Engineer: What is the target, and where does the binder sit?

Analyst: It is an N-acetyltransferase from Desulfobacter hydrogenophilus, or possibly one domain of it. The site is mostly loops and strands, with a largely nonpolar patch bordered by lysines and arginines. The structures and binding effects here are plausible, but all are computed rather than measured.

Engineer: The target sequence is: MLHDFALLESQDIGSGTRIWAYSHILPGARIGKDCNICDQTFVENDVVIGDRVTIKSGVHIWDGVRIEDDVFIGPGVTFTNDHFPRSRQFPEKFMTIHICRKASIGANATLLPGITIGENAMVGAGAVVTKDVPPNAVIYGNPASIHRYVGVTDNEQDK

The starting minibinder, 72 residues long, is: SRIDELMERLYEALDIDNEREARRIIEELIEELEKEDPNFTDEDKELIREFIAFGEYQMAAALIRLLIEQMQ

Co-folded model of the target and the binder:
């Protein structure tokens, strides 16, 4: 579903995905099935978004970002990218942001370039994420630090 | 199941930003998890309620989803 004032320039949008007003999806962006891309979002060319992803209003997703299935991105989350004088060169460092499946990013969090946010991680609202977040970590603060782990029972160790 | 029904209703409430309904459903989910999940801890319950107290209903839902998936 595409709302009247959305500008969809990509052909790689999965079925069931909703794109709301004033959103702009650039050519080459890939968005999976059953996503909810809320108002006033911007998705650049070299972006891959999986299935069942929710991106709340006002989020700008720039080149190189990878978002896996079942991720939630809260309103006003900032992907930083203003330090890419070599934006077409990624030979020696992580210039992308990778958000693993089922992670949740709270409202107005800031994500620094080159980080990976692990599976099931929960980034608290307003957090400034300066380094990789382990799977199942709940993090808060500026700079963000681990509050605790969730869902890591030792049952996966019994086999 | 009742838990699956509650989760669907939770996501419907969140989709329309109905925070009062979302909170009510989350409290019902806490009760069901206490009954059905032997690995549901007091620490998990406290974290869910902290998320609710700060208005982080999406985070509460994400944690509940994770706990339900690990039950199965």
């Amino acid at each position: 579903m595409l709302h009247d004032f959305a500008l969809l320039e990509s052909q790689d949008i999965g079925s069931g995905t909703r794109i709301w007003a004033y959103s702009h999806i650039l050519p080459g962006a890939r968005i999976g099935k059953d996503c909810n891309i809320c108002d006033q979002t911007f998705v650049e060319n070299d972006v891959v978004i999986g299935d069942r992803v929710t991106i709340k209003s006002g989020v700008h997703i720039w080149d190189g970002v990878r978002i896996e299935d079942d991720v939630f991105i809260g309103p006003g989350v900032t992907f930083t990218n203003d330090h890419f004088p070599r934006s077409r060169q990624f030979p020696e460092k992580f210039m992308t942001i990778h958000i693993c499946r089922k992670a949740s990013i709270g409202a107005n969090a800031t994500l620094l370039p080159g980080i990976t946010i692990g599976e099931n991680a929960m980034v608290g609202a307003g957090a400034v994420v300066t380094k990789d977040v382990p799977p199942n970590a709940v993090i808060y603060g500026n700079p963000a630090s681990i509050h605790r782990y969730v869902g890591v029972t030792d049952n996966e160790q019994d086999k | 199941s009742r838990i699956d029904e509650l989760m669907e209703r939770l996501y419907e409430a969140l989709d329309i930003d109905n925070e009062r309904e979302a909170r009510r459903i989350i409290e019902e989910l806490i009760e069901e998890l206490e009954k059905e999940d032997p690995n549901f801890t007091d620490e998990d319950k406290e974290l869910i309620r902290e998320f609710i107290a700060f208005g982080e209903y999406q985070m509460a839902a994400a944690l509940i989803r994770l706990l339900i998936e690990q039950m199965q």

Analyst: Its third and fourth helices make most of the contacts. Each step makes replacements in the best binder so far, the parent, and is judged against it.

Engineer: How would glutamate in place of Gln58 and phenylalanine in place of Met59 change the binder's engagement with the target?

Analyst: They weaken predicted engagement, so the parent stays. Position 58 keeps touching target Phe72. Met59 lies against target Ser104, Met122 and Val123, and the ring adds Ile105, Gly106 and Gly124. But binder Leu63 leaves target Met122, and Glu43 loses its backbone hydrogen bond to target Arg148. The extra bulk may disturb the fit.

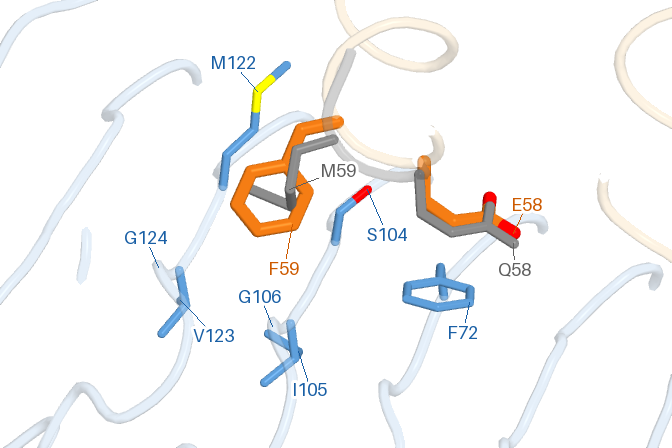
Phenylalanine in place of Met59 and glutamate in place of Gln58 near target Phe72 and Met122, with old side chains gray, new ones orange and target residues blue. Throughout, dashed lines are the polar contacts of just the one model drawn; the discussion ignores those that don't recur across predictions.

Engineer: How would you describe the impact of tyrosine in place of Glu43, glutamate in place of Asp44 and leucine in place of Gln58?

Analyst: Strongly negative, the predictions suggest. No reliable bound arrangement emerges. Both original acids engage target Arg148, Asp44 through a salt bridge, so disturbing them is one possible cause.

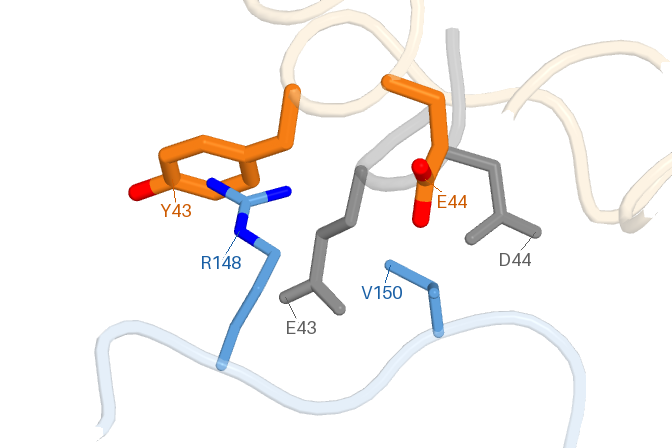
Tyrosine in place of Glu43 and glutamate in place of Asp44, near target Arg148 and Val150.

Engineer: Do lysine in place of Arg20, glutamate in place of Gln58 and isoleucine in place of Leu66 favour binding or disfavour it?

Analyst: They favour it, as modelled, and this becomes the parent. Ile66 keeps leucine's contacts with target Asn120 and Val150 and adds Met122, while binder Met59 gains target Phe72 and Gly106. Glu58 stays against Phe72, and position 20 makes no lasting contact. Closer nonpolar packing may explain the gain, though no replacement is tested alone.

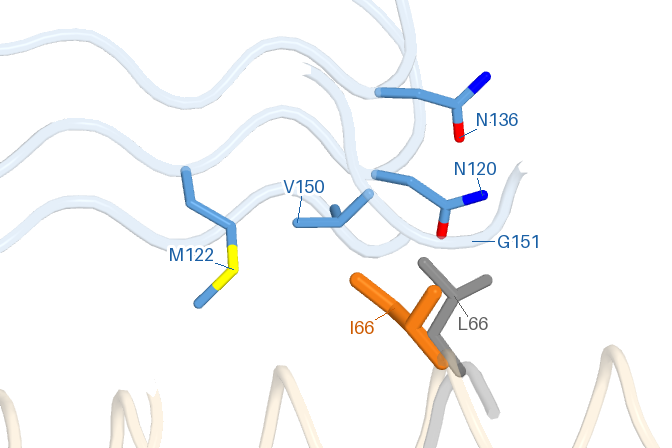
Isoleucine in place of Leu66, near target Asn120, Met122 and Val150.

Engineer: Say whether valine in place of Met59, with serine in place of Glu69, hurts or helps.

Analyst: It hurts predicted binding badly, and the binder cannot be placed with confidence. Valine is probably too short to cover methionine's patch, and serine cannot reproduce Glu69's salt bridge with target Lys102.

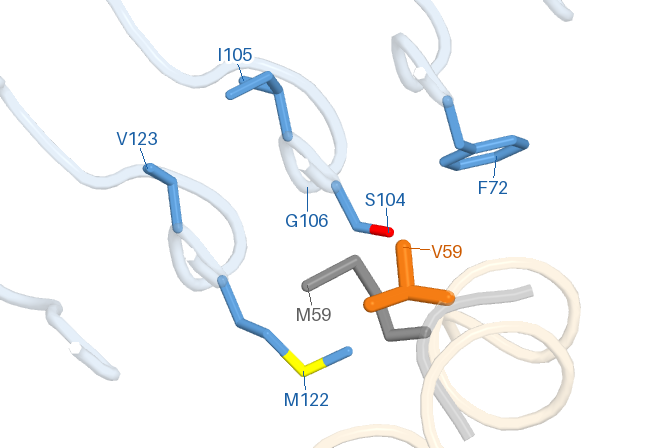
Valine in place of Met59, near target Phe72, Ser104 and Met122.

Engineer: Do glutamate in place of Asp17 and valine in place of Phe51 sacrifice binding strength?

Analyst: Yes, much predicted strength is sacrificed, and the bound position becomes uncertain. In the parent, loop residue Asp17 pairs with target Lys56, and Phe51 in the third helix rests on target Met122. A longer acid might misalign the pair, and losing the ring might leave a gap.

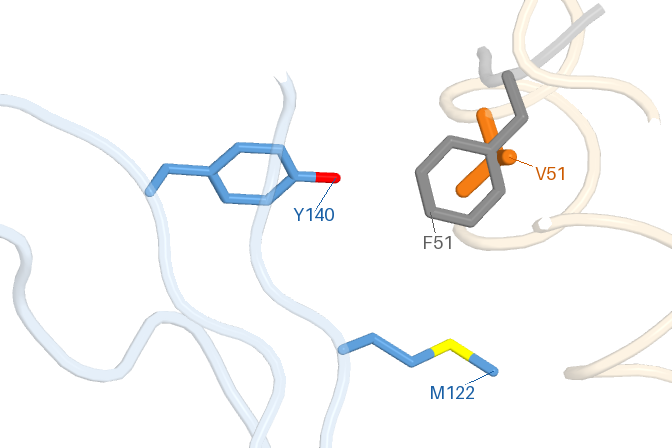
Valine in place of Phe51, near target Met122 and Tyr140.

Engineer: How should a variant with leucine in place of Asn39, valine in place of Met59 and tyrosine in place of Leu63 rank against the parent?

Analyst: Far below it in predicted binding. Val59 keeps target Met122 but loses Phe72, Ser104 and Gly106. Tyr63 touches target Met122 and Val150 as leucine does, and loop position 39 stays off the interface. That makes lost packing at 59 the likeliest cause.

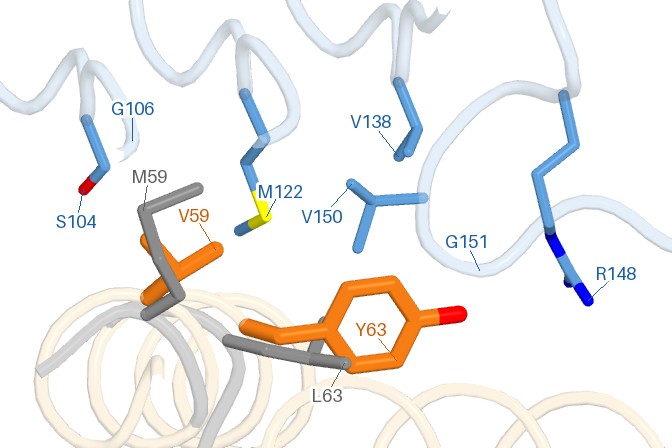
Valine in place of Met59 and tyrosine in place of Leu63, near target Met122 and Val150.

Engineer: How would glutamate in place of Asp42 and leucine in place of Met59 change engagement?

Analyst: They leave computed engagement about unchanged, so neither is kept. Leucine, reaching further than valine, preserves the contacts with target Phe72, Ser104, Gly106 and Met122. Binder Glu56 gains a hydrogen bond to the backbone of target Ala107, while Ile66 loses target Met122. Position 42 has no stable target partner.

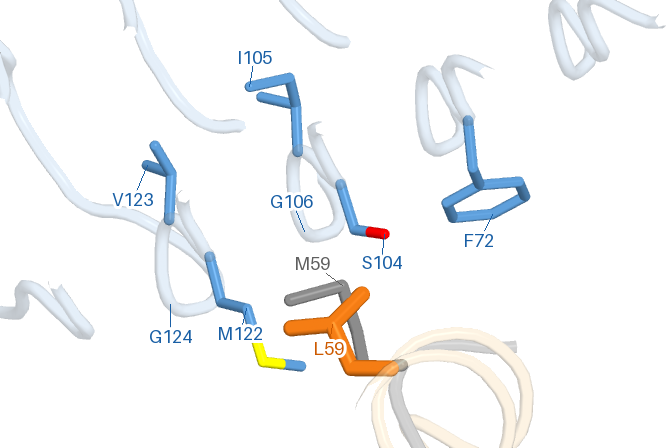
Leucine in place of Met59, near target Phe72, Gly106 and Met122.

Engineer: What is the impact of alanine in place of Glu12, glycine in place of Ala53 and tyrosine in place of Leu63?

Analyst: Negligible, going by the predictions, and the parent stands. Tyr63 adds packing with target Val138 and a hydrogen bond to target Arg148. However, binder Met59 and Ile66 lose target Phe72 and Met122, respectively. Positions 12 and 53 lie off the interface, though glycine can loosen a helix and might offset a gain.

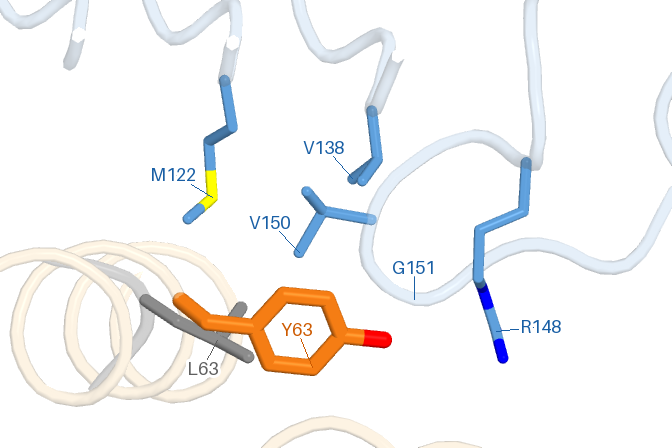
Tyrosine in place of Leu63, near target Val138 and Arg148.

Engineer: Do isoleucine in place of Leu47 and asparagine in place of Gln70 favour binding or disfavour it?

Analyst: They heavily disfavour modelled binding. Position 47 moves from target Val138 to Arg148, and binder Glu43 trades its backbone hydrogen bond to that arginine for a salt bridge. Asn70 retains the hydrogen bond to target Gly151, while Ile66 loses target Met122. These small shifts do not explain so large a drop.

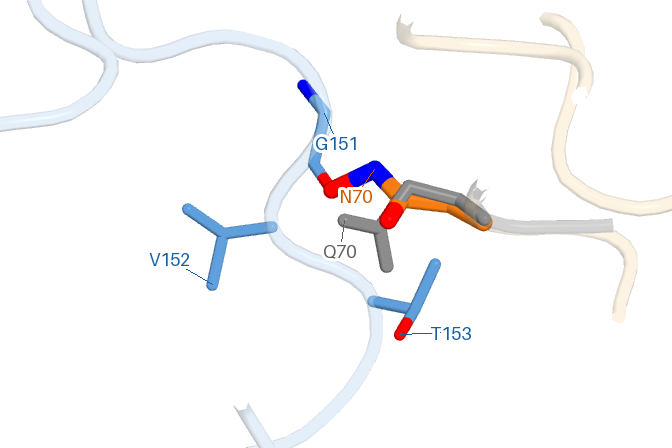
Asparagine in place of Gln70, near target Gly151, Val152 and Thr153.

Engineer: Say whether serine in place of Asp17, with lysine in place of Met59, hurts or helps.

Analyst: It is expected to hurt greatly, with no dependable picture of the complex. Serine removes the charge that pairs with target Lys56, and lysine brings a charge to a mostly nonpolar patch. Either could be responsible.

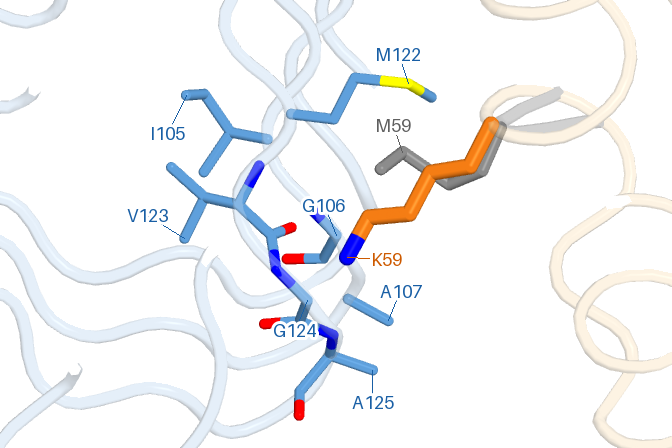
Lysine in place of Met59, laid onto the parent's pose near target Gly106, Met122 and Val123.

Engineer: Do tyrosine in place of Glu19, valine in place of Leu47 and tyrosine in place of Leu63 sacrifice strength?

Analyst: No, predicted strength improves, giving a new parent. Tyr63 again keeps target Met122 and Val150, adds Val138 and hydrogen-bonds to Arg148, which also forms a salt bridge with binder Glu43. Tyr19 only grazes target Lys56, and Val47 leaves Val138 to brush target His147 and Arg148. Tyr63 makes the same contacts in an earlier step with no gain, so its companions probably matter.

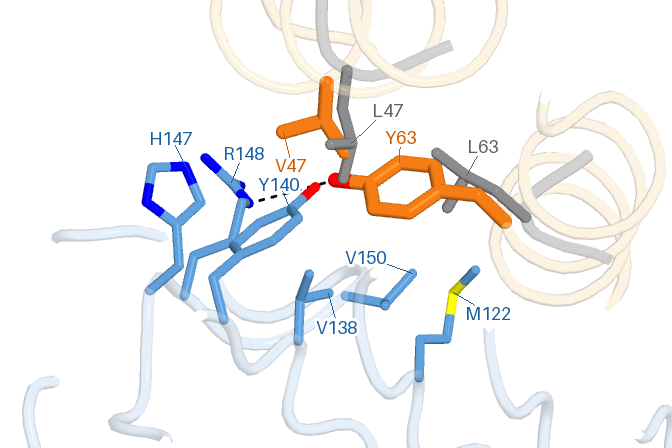
Tyrosine in place of Leu63 and valine in place of Leu47, near target Val138, His147 and Arg148.

Engineer: How would histidine in place of Met59 and valine in place of Ile66 change engagement?

Analyst: They sharply weaken predicted engagement. His59 hydrogen-bonds to target Ser104 and the Val123 backbone but loses Gly106. Val66 still meets target Asn120 and Val150, while binder Gln70 loses a hydrogen bond to the Val150 backbone. The new bonds may not repay the cost of taking a polar ring out of water.

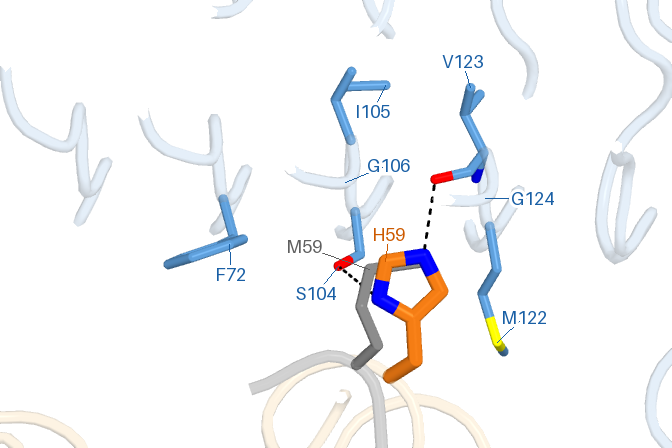
Histidine in place of Met59, near target Ser104, Met122 and Val123.

Engineer: How would you describe the impact of serine in place of Thr41 and leucine in place of Met59?

Analyst: Positive, by the predictions, and both enter the parent. Leu59 keeps target Ser104 and Gly106 and exchanges Met122 for Phe72. Binder Glu56 gains target Gly106 and the hydrogen bond to Ala107, while Ser41, in a loop, just skims target Arg148 and Asp154. The earlier step with Leu59 is neutral, so the benefit may depend on Ser41 or the changed parent.

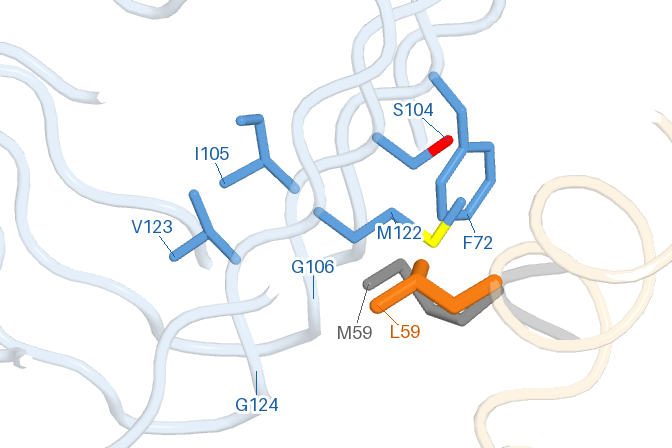
Leucine in place of Met59, near target Phe72, Ser104 and Gly106.

Engineer: Do arginine in place of Asp44 and phenylalanine in place of Leu59 favour binding or disfavour it?

Analyst: They strongly disfavour computed binding. Reversing the charge at 44 removes a salt bridge with target Arg148. The binder shifts, Phe59 trades target Phe72 and Gly106 for Met122, Val123 and Gly124, and binder Glu56 loses its newly gained contacts. Both charge and bulk may contribute.

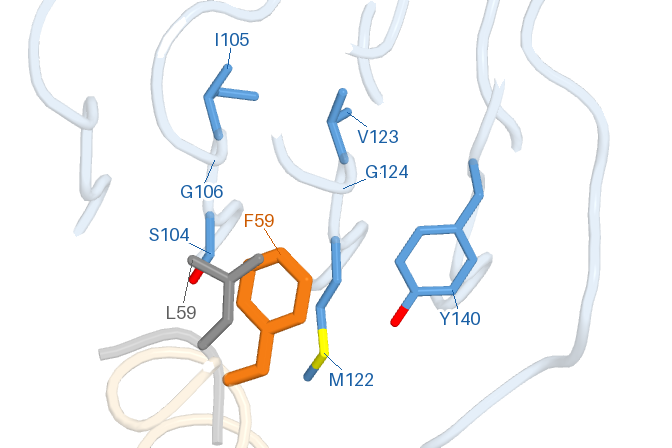
Phenylalanine in place of Leu59, near target Met122, Val123 and Gly124.

Engineer: Say whether asparagine in place of Asp15, with tyrosine in place of Glu43, hurts or helps.

Analyst: It hurts modelled binding severely. In the first helix, Asp15's salt bridge with target Arg18 disappears. Tyr43 leans on target Arg148 but cannot pair with its charge as glutamate does. Neutral side chains seem poor partners for these arginines.

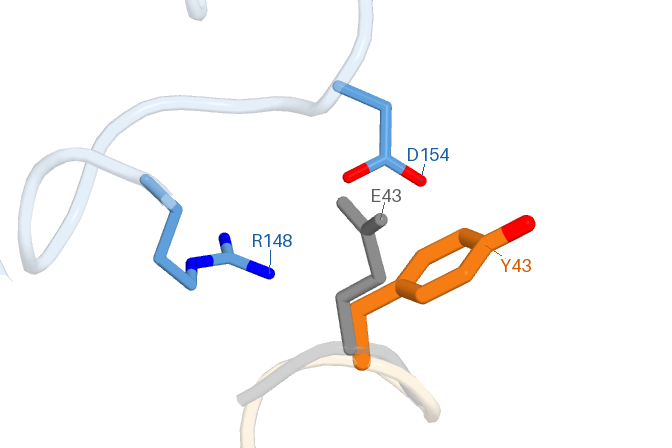
Tyrosine in place of Glu43, near target Arg148 and Asp154.

Engineer: Do serine in place of Asp15 and glutamine in place of Glu58 sacrifice strength?

Analyst: Yes, predicted strength falls. Position 58 touches target Phe72 either way, but the salt bridge with target Arg18 is lost again. That points to Asp15, although the charge at 58 could also count.

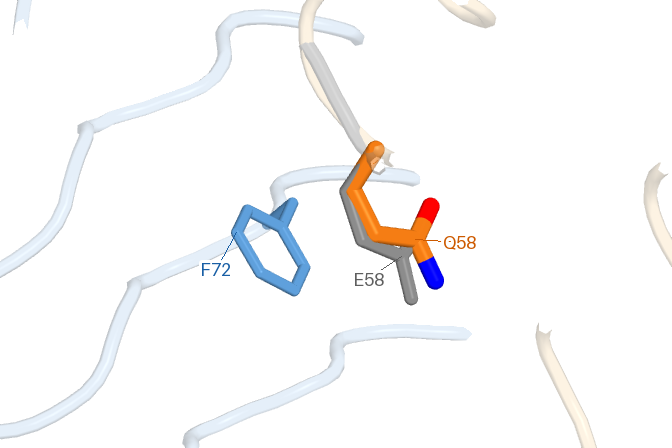
Glutamine in place of Glu58, beside target Phe72.

Engineer: Where does a variant with glutamine in place of Tyr19, glycine in place of Glu56 and arginine in place of Leu59 rank?

Analyst: Far below the parent in expected binding, with no trustworthy placement. Glycine removes a side chain that lies along target Gly106, Ala107 and Ala125, and arginine probably brings too much charge and length to leucine's patch. The replacement at 19 cannot be judged separately.

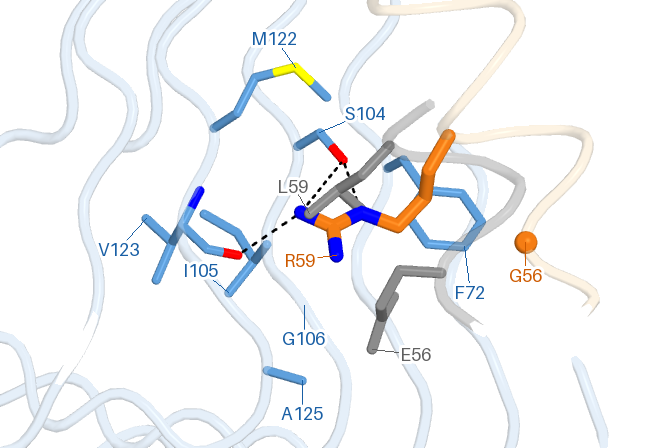
Arginine in place of Leu59 and glycine in place of Glu56, near target Phe72, Gly106 and Ala125.

Engineer: How about glutamate in place of Asp17, proline in place of Tyr63 and histidine in place of Arg65, ranked against the parent?

Analyst: Far below it in predicted binding, and how it would sit is unclear. Proline removes the ring that meets target Met122, Val138 and Val150, and likely distorts the fourth helix. The replacements at 17 and 65 may also disturb contacts with target Lys56 and Lys102.

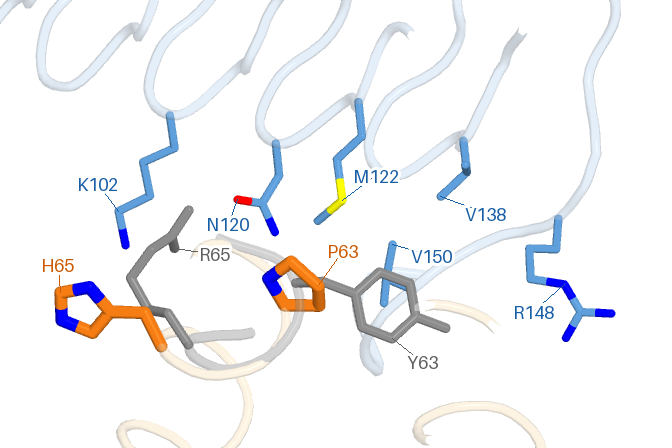
Proline in place of Tyr63 and histidine in place of Arg65, near target Lys102, Met122 and Val138.

Engineer: Which design is best overall?

Analyst: The current parent, predicted to bind far better than the start. It carries Tyr19, Lys20, Ser41, Val47, Glu58, Leu59, Tyr63 and Ile66. Its sequence is: SRIDELMERLYEALDIDNYKEARRIIEELIEELEKEDPNFSDEDKEVIREFIAFGEYELAAAYIRILIEQMQ

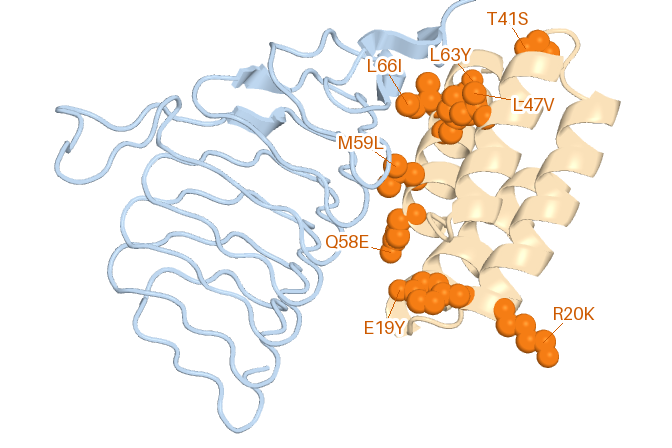
The whole final complex, target pale blue and binder pale orange, with side chains that differ from the start as orange spheres.

Engineer: What does this target want from a binder?

Analyst: The predictions favour a nonpolar centre with acids around it, though replacements come in groups and individual roles are inferred. Binder position 59 suits leucine or methionine, against target Ser104 and Gly106. Phe51, Tyr63 and Ile66 cover the surface around target Met122 and Val150, with the tyrosine also hydrogen-bonding to target Arg148.

Around that centre, binder Asp15 pairs with target Arg18, Asp17 with target Lys56, Glu43 and Asp44 with target Arg148, and Glu69 with target Lys102. Binder Glu56 holds the backbone of target Ala107.

The predictions argue against removing those acids, lengthening Asp17 or Asp44, shrinking Phe51, putting proline in the fourth helix, or giving position 59 a short, aromatic or positively charged side chain.